Designing an antibody against a Brevundimonas DUF7662 protein

The target is a DUF7662 domain-containing protein from Brevundimonas, possibly just one domain of it.

Target sequence: MGKYAPLAAFLSRQKAPEIEMTFRDLERVVGRLLPKAATQSSWWDEAETGADDSPQTRAWQSAGFRPVVDLKSEHVRFERID

The site combines helical residues, including Phe10, Arg13, Asp25, Arg28 and Val29, with a loop from Gln14 to Pro17, strand residues such as Ile19 and Arg80, and the terminal Asp82. The binder is an antibody Fv.

Starting design: VH: QVQLQESGAELVRPGASVKLSCKASGYDFEMVFSNWVKQRPGQGLEWIGNILPIVDIINYNQKFKDKATLTVDKSSNTAYIQLSSPTSEDSAVYYCTRSDYDIDYWGQGTTLTVSA VL: DIQLTQSPALMSASPGEKVTMTCSASSSIKYLYWYQQKPRSSPKPWIYLTSKLVSGVPARFSGSGSGTSYSLTISSMEAEDAATYYCQQMSSSLDTFGGGTKLELK

Heavy- and light-chain residues carry the prefixes H: and L:, target residues have none, and numbering is sequential along each chain. All structures and effects on binding are computational predictions, not measurements. Each variant is built on and compared with the current lead, initially the starting design.

1. Arginine in place of L:Lys30 is predicted to be harmless. Both side chains in this CDR-L1 position rest against Pro17, and arginine also reaches Arg80 and hydrogen-bonds to its backbone. The extra contact brings no evident gain, so lysine stays.

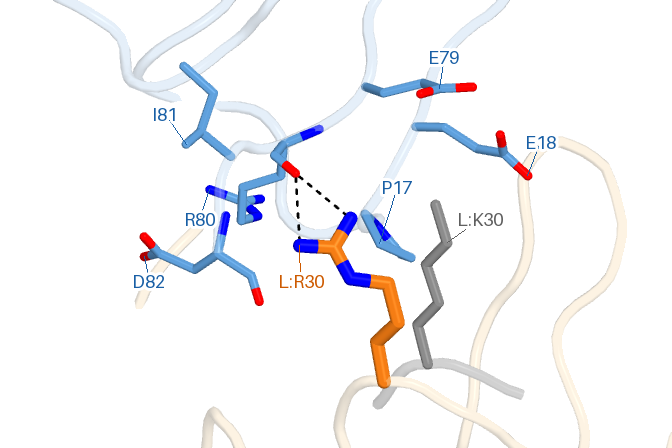
Arginine in place of L:Lys30 near Pro17 and Arg80, with the old side chain gray, the new one orange and target residues blue. Only one of the repeated predictions is pictured each time, with dashes for its possible hydrogen bonds; only those that persist from model to model count as bonds in the text.

2. With leucine in place of H:Val55, predicted affinity is about unchanged. Either residue lies against Asp25 and Arg28, suggesting that this CDR-H2 position has room for a larger aliphatic group but little use for it. Valine is retained.

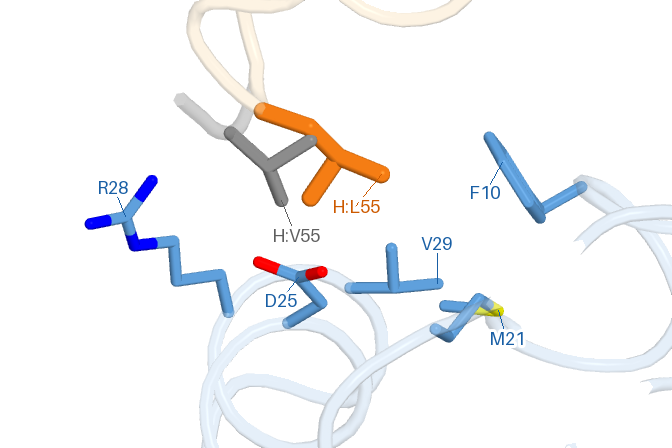
Leucine in place of H:Val55, beside Asp25 and Arg28.

3. Glutamate in place of H:Ile54, with tryptophan in place of H:Asp100, is predicted to weaken binding greatly. In the lead, the isoleucine makes a hydrophobic contact with Val29, and the CDR-H3 aspartate forms a salt bridge with Arg13. The variant has no reliable pose. Putting charge against a nonpolar patch or removing the ion pair could each be responsible.

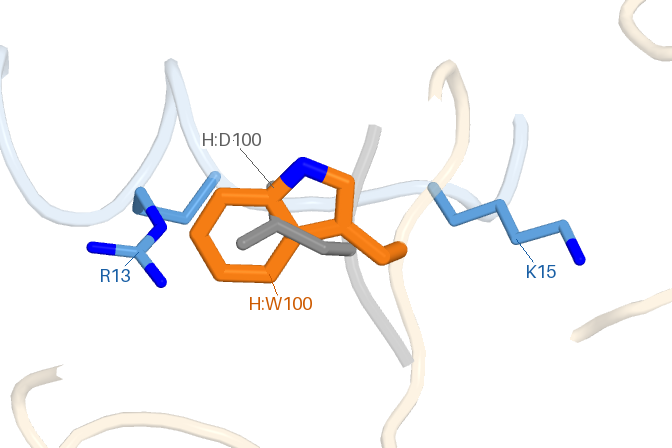
Tryptophan in place of H:Asp100, overlaid on the lead's pose near Arg13 and Lys15.

4. Glutamate in place of H:Asp56, with tyrosine in place of L:Gln88, is expected to give a much weaker binder. The aspartate pairs with Arg28, while the CDR-L3 glutamine only grazes Lys15. No dependable pose emerges for the variant. A longer acid might misalign the salt bridge, or the ring might crowd its surroundings.

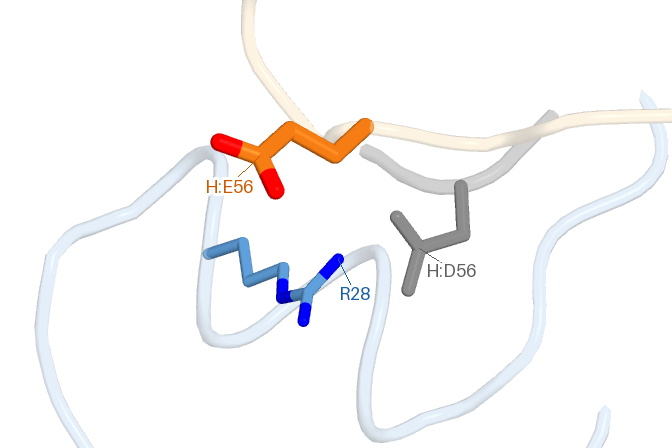
Glutamate in place of H:Asp56, near Arg28.

5. Tyrosine in place of H:Phe33, with serine in place of L:Tyr33, is predicted to impair binding. The CDR-H1 phenylalanine packs against Ile19, whereas its replacement merely brushes Gln14. L:Tyr33 lies along Lys15 and hydrogen-bonds to its backbone, but serine scarcely reaches that residue. Both positions lose contact, and either could explain the decline.

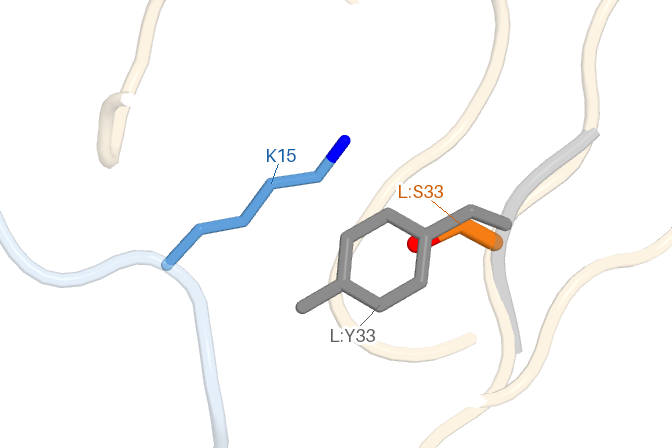
Serine in place of L:Tyr33, near Lys15.

6. Aspartate in place of H:Ser99, with leucine in place of L:Met90, is predicted to strengthen binding. The serine hardly meets Arg13, while the aspartate settles against Lys15, and leucine preserves methionine's contacts with Lys15 and Ala16. Added negative charge near the lysine is a plausible benefit, though the leucine may also contribute. Both replacements enter the current lead.

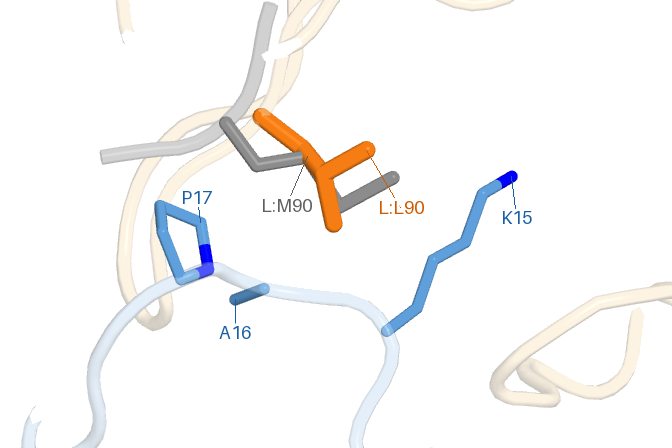
Leucine in place of L:Met90, beside Lys15, Ala16 and Pro17.

7. With threonine in place of H:Ile54 and glutamate in place of H:Asp56, predicted affinity falls sharply. Isoleucine's packing on Val29 dwindles to glancing contact with Arg28 and Val29. The aspartate touches Arg28 only lightly in this lead, and glutamate finds no stable partner. L:Lys30 also leaves Pro17. Reduced hydrophobic cover of Val29 would fit variant 3, but the glutamate is equally common to variant 4, so the cause remains open.

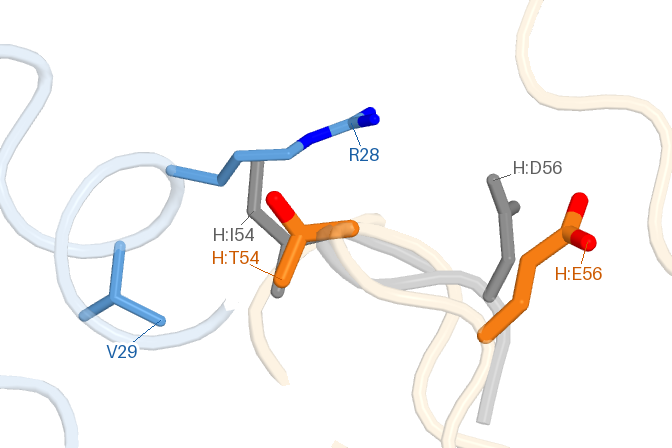
Threonine in place of H:Ile54 and glutamate in place of H:Asp56, near Arg28 and Val29.

8. Serine in place of H:Leu52 is predicted to be harmful. Leucine packs against the Phe10 ring, which the small, polar serine hardly reaches. The interface shifts: H:Ile54 meets Phe10 and H:Phe33 meets Gln14, while H:Val55 leaves Arg28, L:Lys30 leaves Pro17, and H:Tyr101 loses its backbone hydrogen bond to Arg13. This single replacement suggests that hydrophobic bulk against Phe10 helps seat the whole antibody.

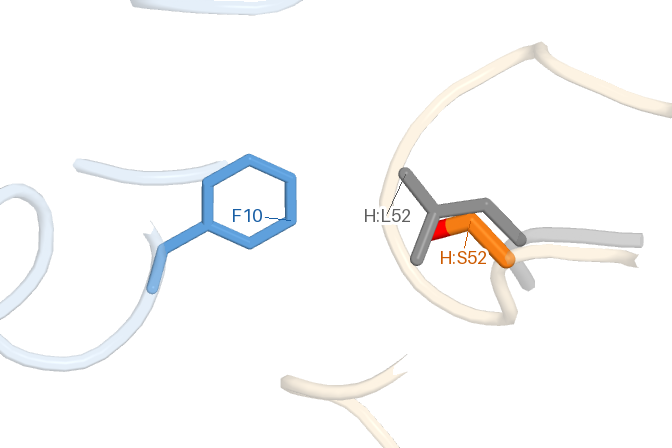
Serine in place of H:Leu52, near Phe10.

9. Leucine in place of H:Val32 is predicted to improve binding. Valine in this CDR-H1 position barely reaches Arg13, but the longer leucine packs against it. H:Tyr101 now packs on Arg13 too, and H:Met31 gains a backbone hydrogen bond to Gln14. Arginine has an aliphatic stem beneath its charged tip, which probably explains why a nonpolar neighbor suits it. This variant becomes the current lead.

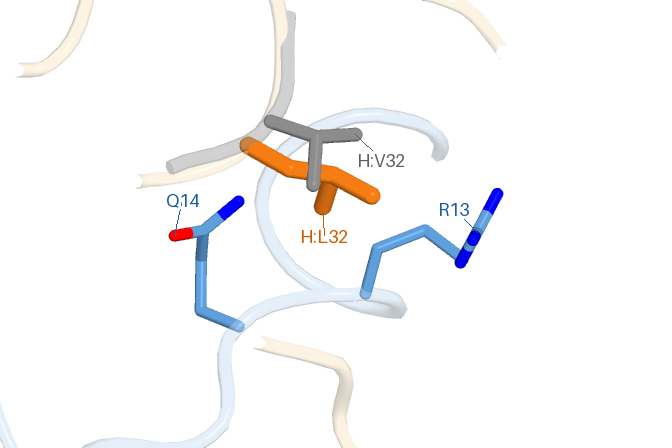
Leucine in place of H:Val32, beside Arg13 and Gln14.

10. Phenylalanine in place of H:Tyr101, with arginine in place of L:Leu90, is expected to give a far weaker binder. The tyrosine contacts Arg13 and Arg80, and the leucine covers Lys15 and Ala16. The variant cannot be placed with confidence. A bulky cation beside Lys15 is the likelier problem, since phenylalanine retains the ring and backbone, but neither replacement is tested alone.

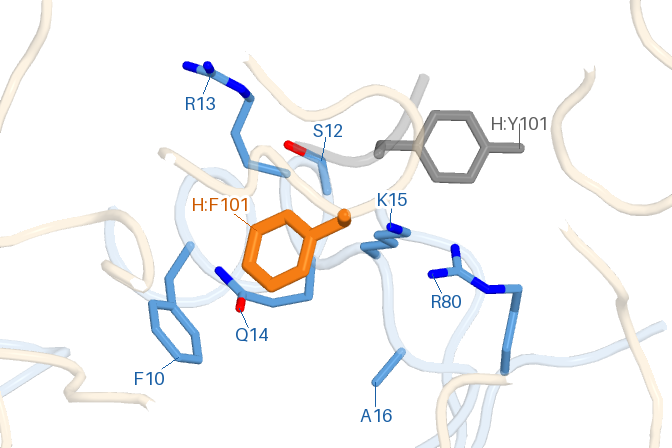
Phenylalanine in place of H:Tyr101, overlaid on the lead's pose near Arg13 and Arg80.

11. Isoleucine in place of H:Val55 is predicted to be neutral. It touches Asp25 just as valine does. As in variant 2, the exact aliphatic shape seems to matter little here, and the lead is unchanged.

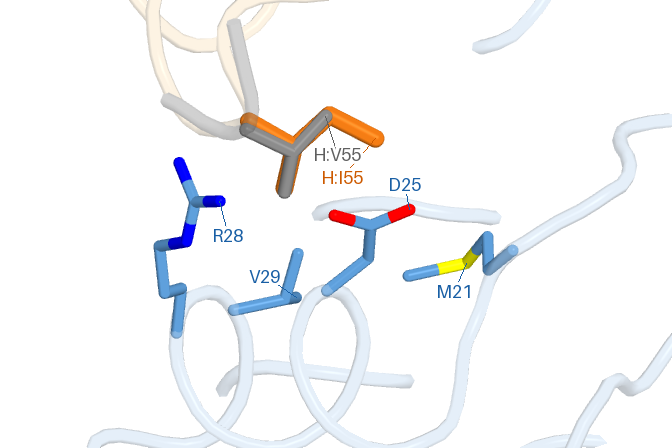
Isoleucine in place of H:Val55, near Asp25 and Arg28.

12. Valine in place of H:Leu52, with phenylalanine in place of L:Tyr31, lowers predicted affinity. Valine loses most of leucine's contact with Phe10, while phenylalanine keeps tyrosine's packing on Pro17 and Arg80. H:Asp56 gains a backbone hydrogen bond to Asp25, and H:Met31 loses its bond to Gln14. Together with variant 8, this suggests that Phe10 needs a partner with reach as well as nonpolar character, although the missing hydroxyl may also count.

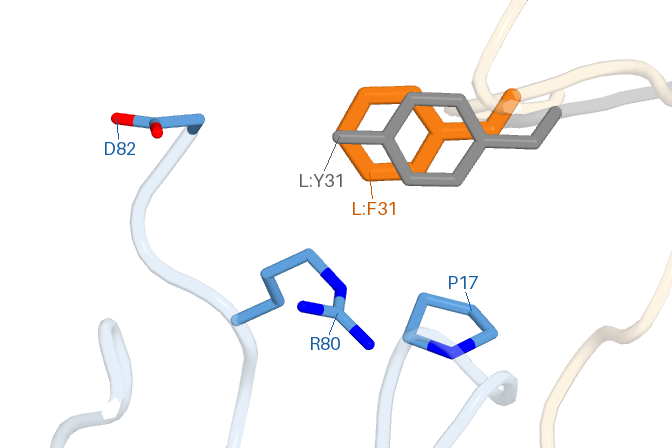
Phenylalanine in place of L:Tyr31, near Pro17, Arg80 and Asp82.

13. Methionine in place of L:Leu32 leaves predicted affinity about the same. Neither residue makes lasting contact with the target, despite lying in CDR-L1. L:Lys30 slips off Pro17 at no apparent cost. The lead keeps leucine.

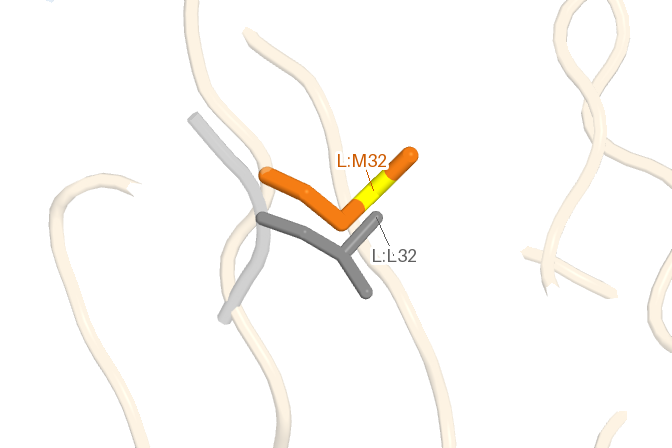
Methionine in place of L:Leu32, with no target residue close enough to draw.

14. Leucine in place of both H:Val55 and H:Asp99 is predicted to impair binding severely. Contact with Asp25 persists at H:55, but leucine at H:99 largely gives up the aspartate's contact with Lys15. L:Gln88 also loses a hydrogen bond to Lys15, and H:Tyr101 stops packing on Arg13. Since leucine at H:55 is tolerated in variant 2, removing the acid is the probable cause.

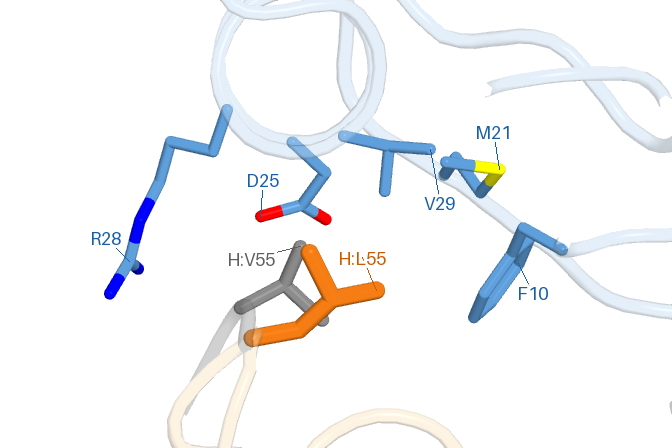
Leucine in place of H:Val55, near Asp25, Arg28 and Val29.

15. With histidine in place of H:Leu52 and aspartate in place of H:Val55, predicted affinity drops steeply. The original residues pack on Phe10 and Asp25 respectively, and the variant yields no trustworthy pose. Histidine is a more polar partner for Phe10, and the new aspartate could repel Asp25. Either or both may be at fault.

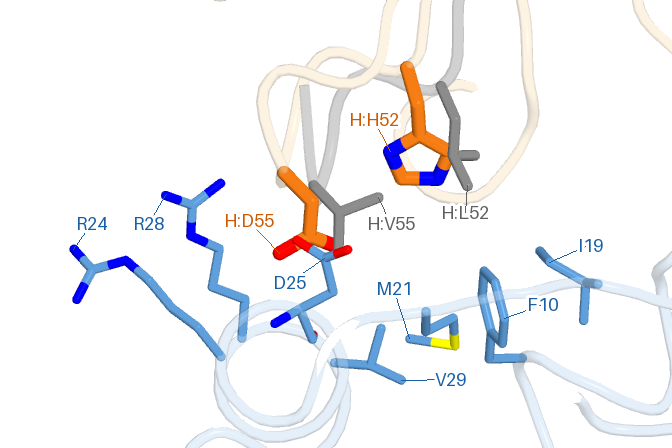
Histidine in place of H:Leu52 and aspartate in place of H:Val55, overlaid on the lead's pose near Phe10 and Asp25.

16. Tryptophan in place of L:Leu90 is predicted to be very harmful. It contacts Lys15 and Ala16 just as leucine does, so the contacts alone do not explain the result. A limit on space is a reasonable inference: methionine and leucine are accommodated, while variants carrying the larger tryptophan or arginine fare poorly.

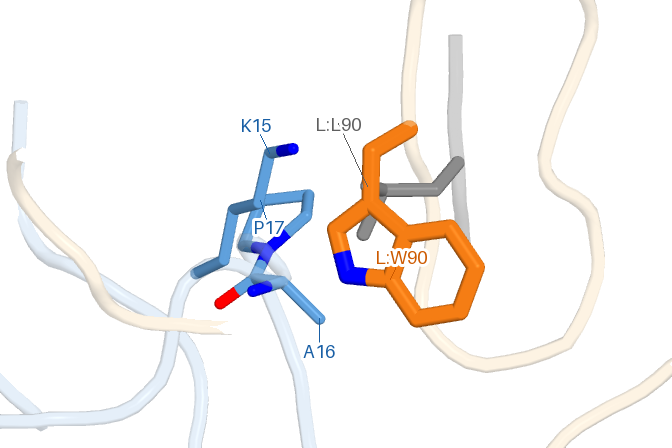
Tryptophan in place of L:Leu90, beside Lys15, Ala16 and Pro17.

17. Phenylalanine in place of H:Arg98, with lysine in place of H:Tyr101, is predicted to be harmless. Phenylalanine removes a positive charge near Arg13 but makes no steady contact itself. Lysine gives up tyrosine's packing on Arg13 and Arg80, keeps the backbone hydrogen bond to Arg13 and adds another to Lys15. Elsewhere, H:Asp102 pairs with Arg80 and L:Tyr31 bonds to the Asp82 backbone, while L:Lys30 leaves Pro17 and nears the like-charged Arg66. Gains and losses may cancel, and neither replacement is kept.

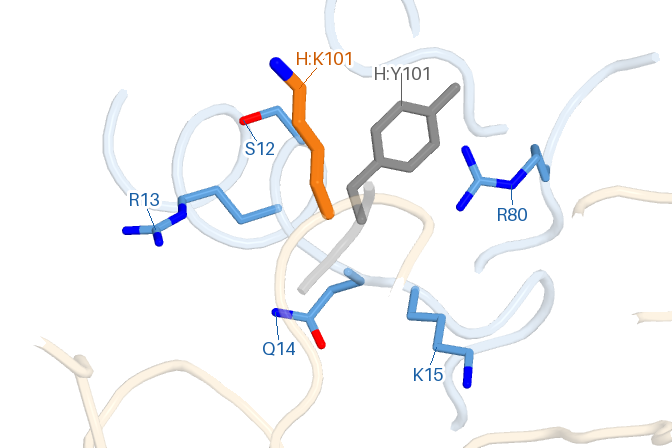
Lysine in place of H:Tyr101, near Arg13, Lys15 and Arg80.

18. Glutamine in place of H:Asp99, with tyrosine in place of L:Lys30, is predicted to weaken binding. Glutamine still lies against Lys15 but carries no charge. Tyrosine keeps the Pro17 contact yet lacks the hydrogen bond that lysine makes to the Arg80 backbone in this lead. The result agrees with a preference for an acid at H:99, though it cannot separate the two losses.

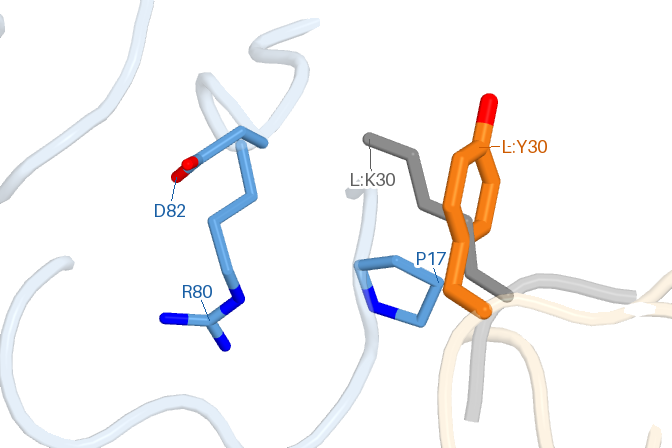
Tyrosine in place of L:Lys30, near Pro17, Arg80 and Asp82.

The best design overall is variant 9, carrying H:Leu32, H:Asp99 and L:Leu90. Its interface is modelled with confidence, and it is expected to be a much stronger binder than the starting design.

Final design: VH: QVQLQESGAELVRPGASVKLSCKASGYDFEMLFSNWVKQRPGQGLEWIGNILPIVDIINYNQKFKDKATLTVDKSSNTAYIQLSSPTSEDSAVYYCTRDDYDIDYWGQGTTLTVSA VL: DIQLTQSPALMSASPGEKVTMTCSASSSIKYLYWYQQKPRSSPKPWIYLTSKLVSGVPARFSGSGSGTSYSLTISSMEAEDAATYYCQQLSSSLDTFGGGTKLELK

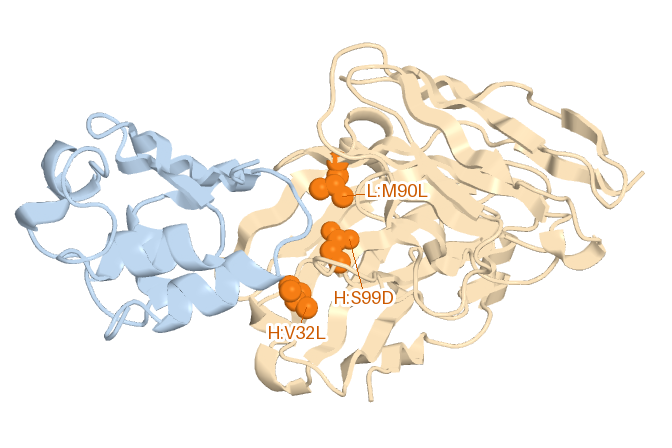
The whole final complex, with the target pale blue, the binder pale orange and side chains that differ from the start as orange spheres.

The predictions favor a binder that surrounds Arg13 and Lys15 with both acids and packing groups. Arg13 takes a salt bridge from H:Asp100, nonpolar contact from H:Leu32 and a backbone hydrogen bond from H:101. Lys15 sits among H:Asp99, H:Asp104, L:Tyr33, L:Tyr35 and L:Gln88, with a medium-sized hydrophobic residue at L:90. The target's nonpolar residues are covered by H:Leu52 and H:Met31 at Phe10, H:Ile54 at Val29 and H:Phe33 at Ile19, while H:Asp56 pairs with Arg28.

Single replacements give the clearest predicted preferences: leucine over valine at H:32, leucine over serine at H:52, and leucine over tryptophan at L:90. Valine, leucine and isoleucine all serve at H:55, and either lysine or arginine at L:30. Paired replacements argue more tentatively against removing the acids at H:99 and H:100, lengthening the one at H:56, putting polar groups at H:54, shrinking L:Tyr33, or placing like charges beside Lys15 and Asp25.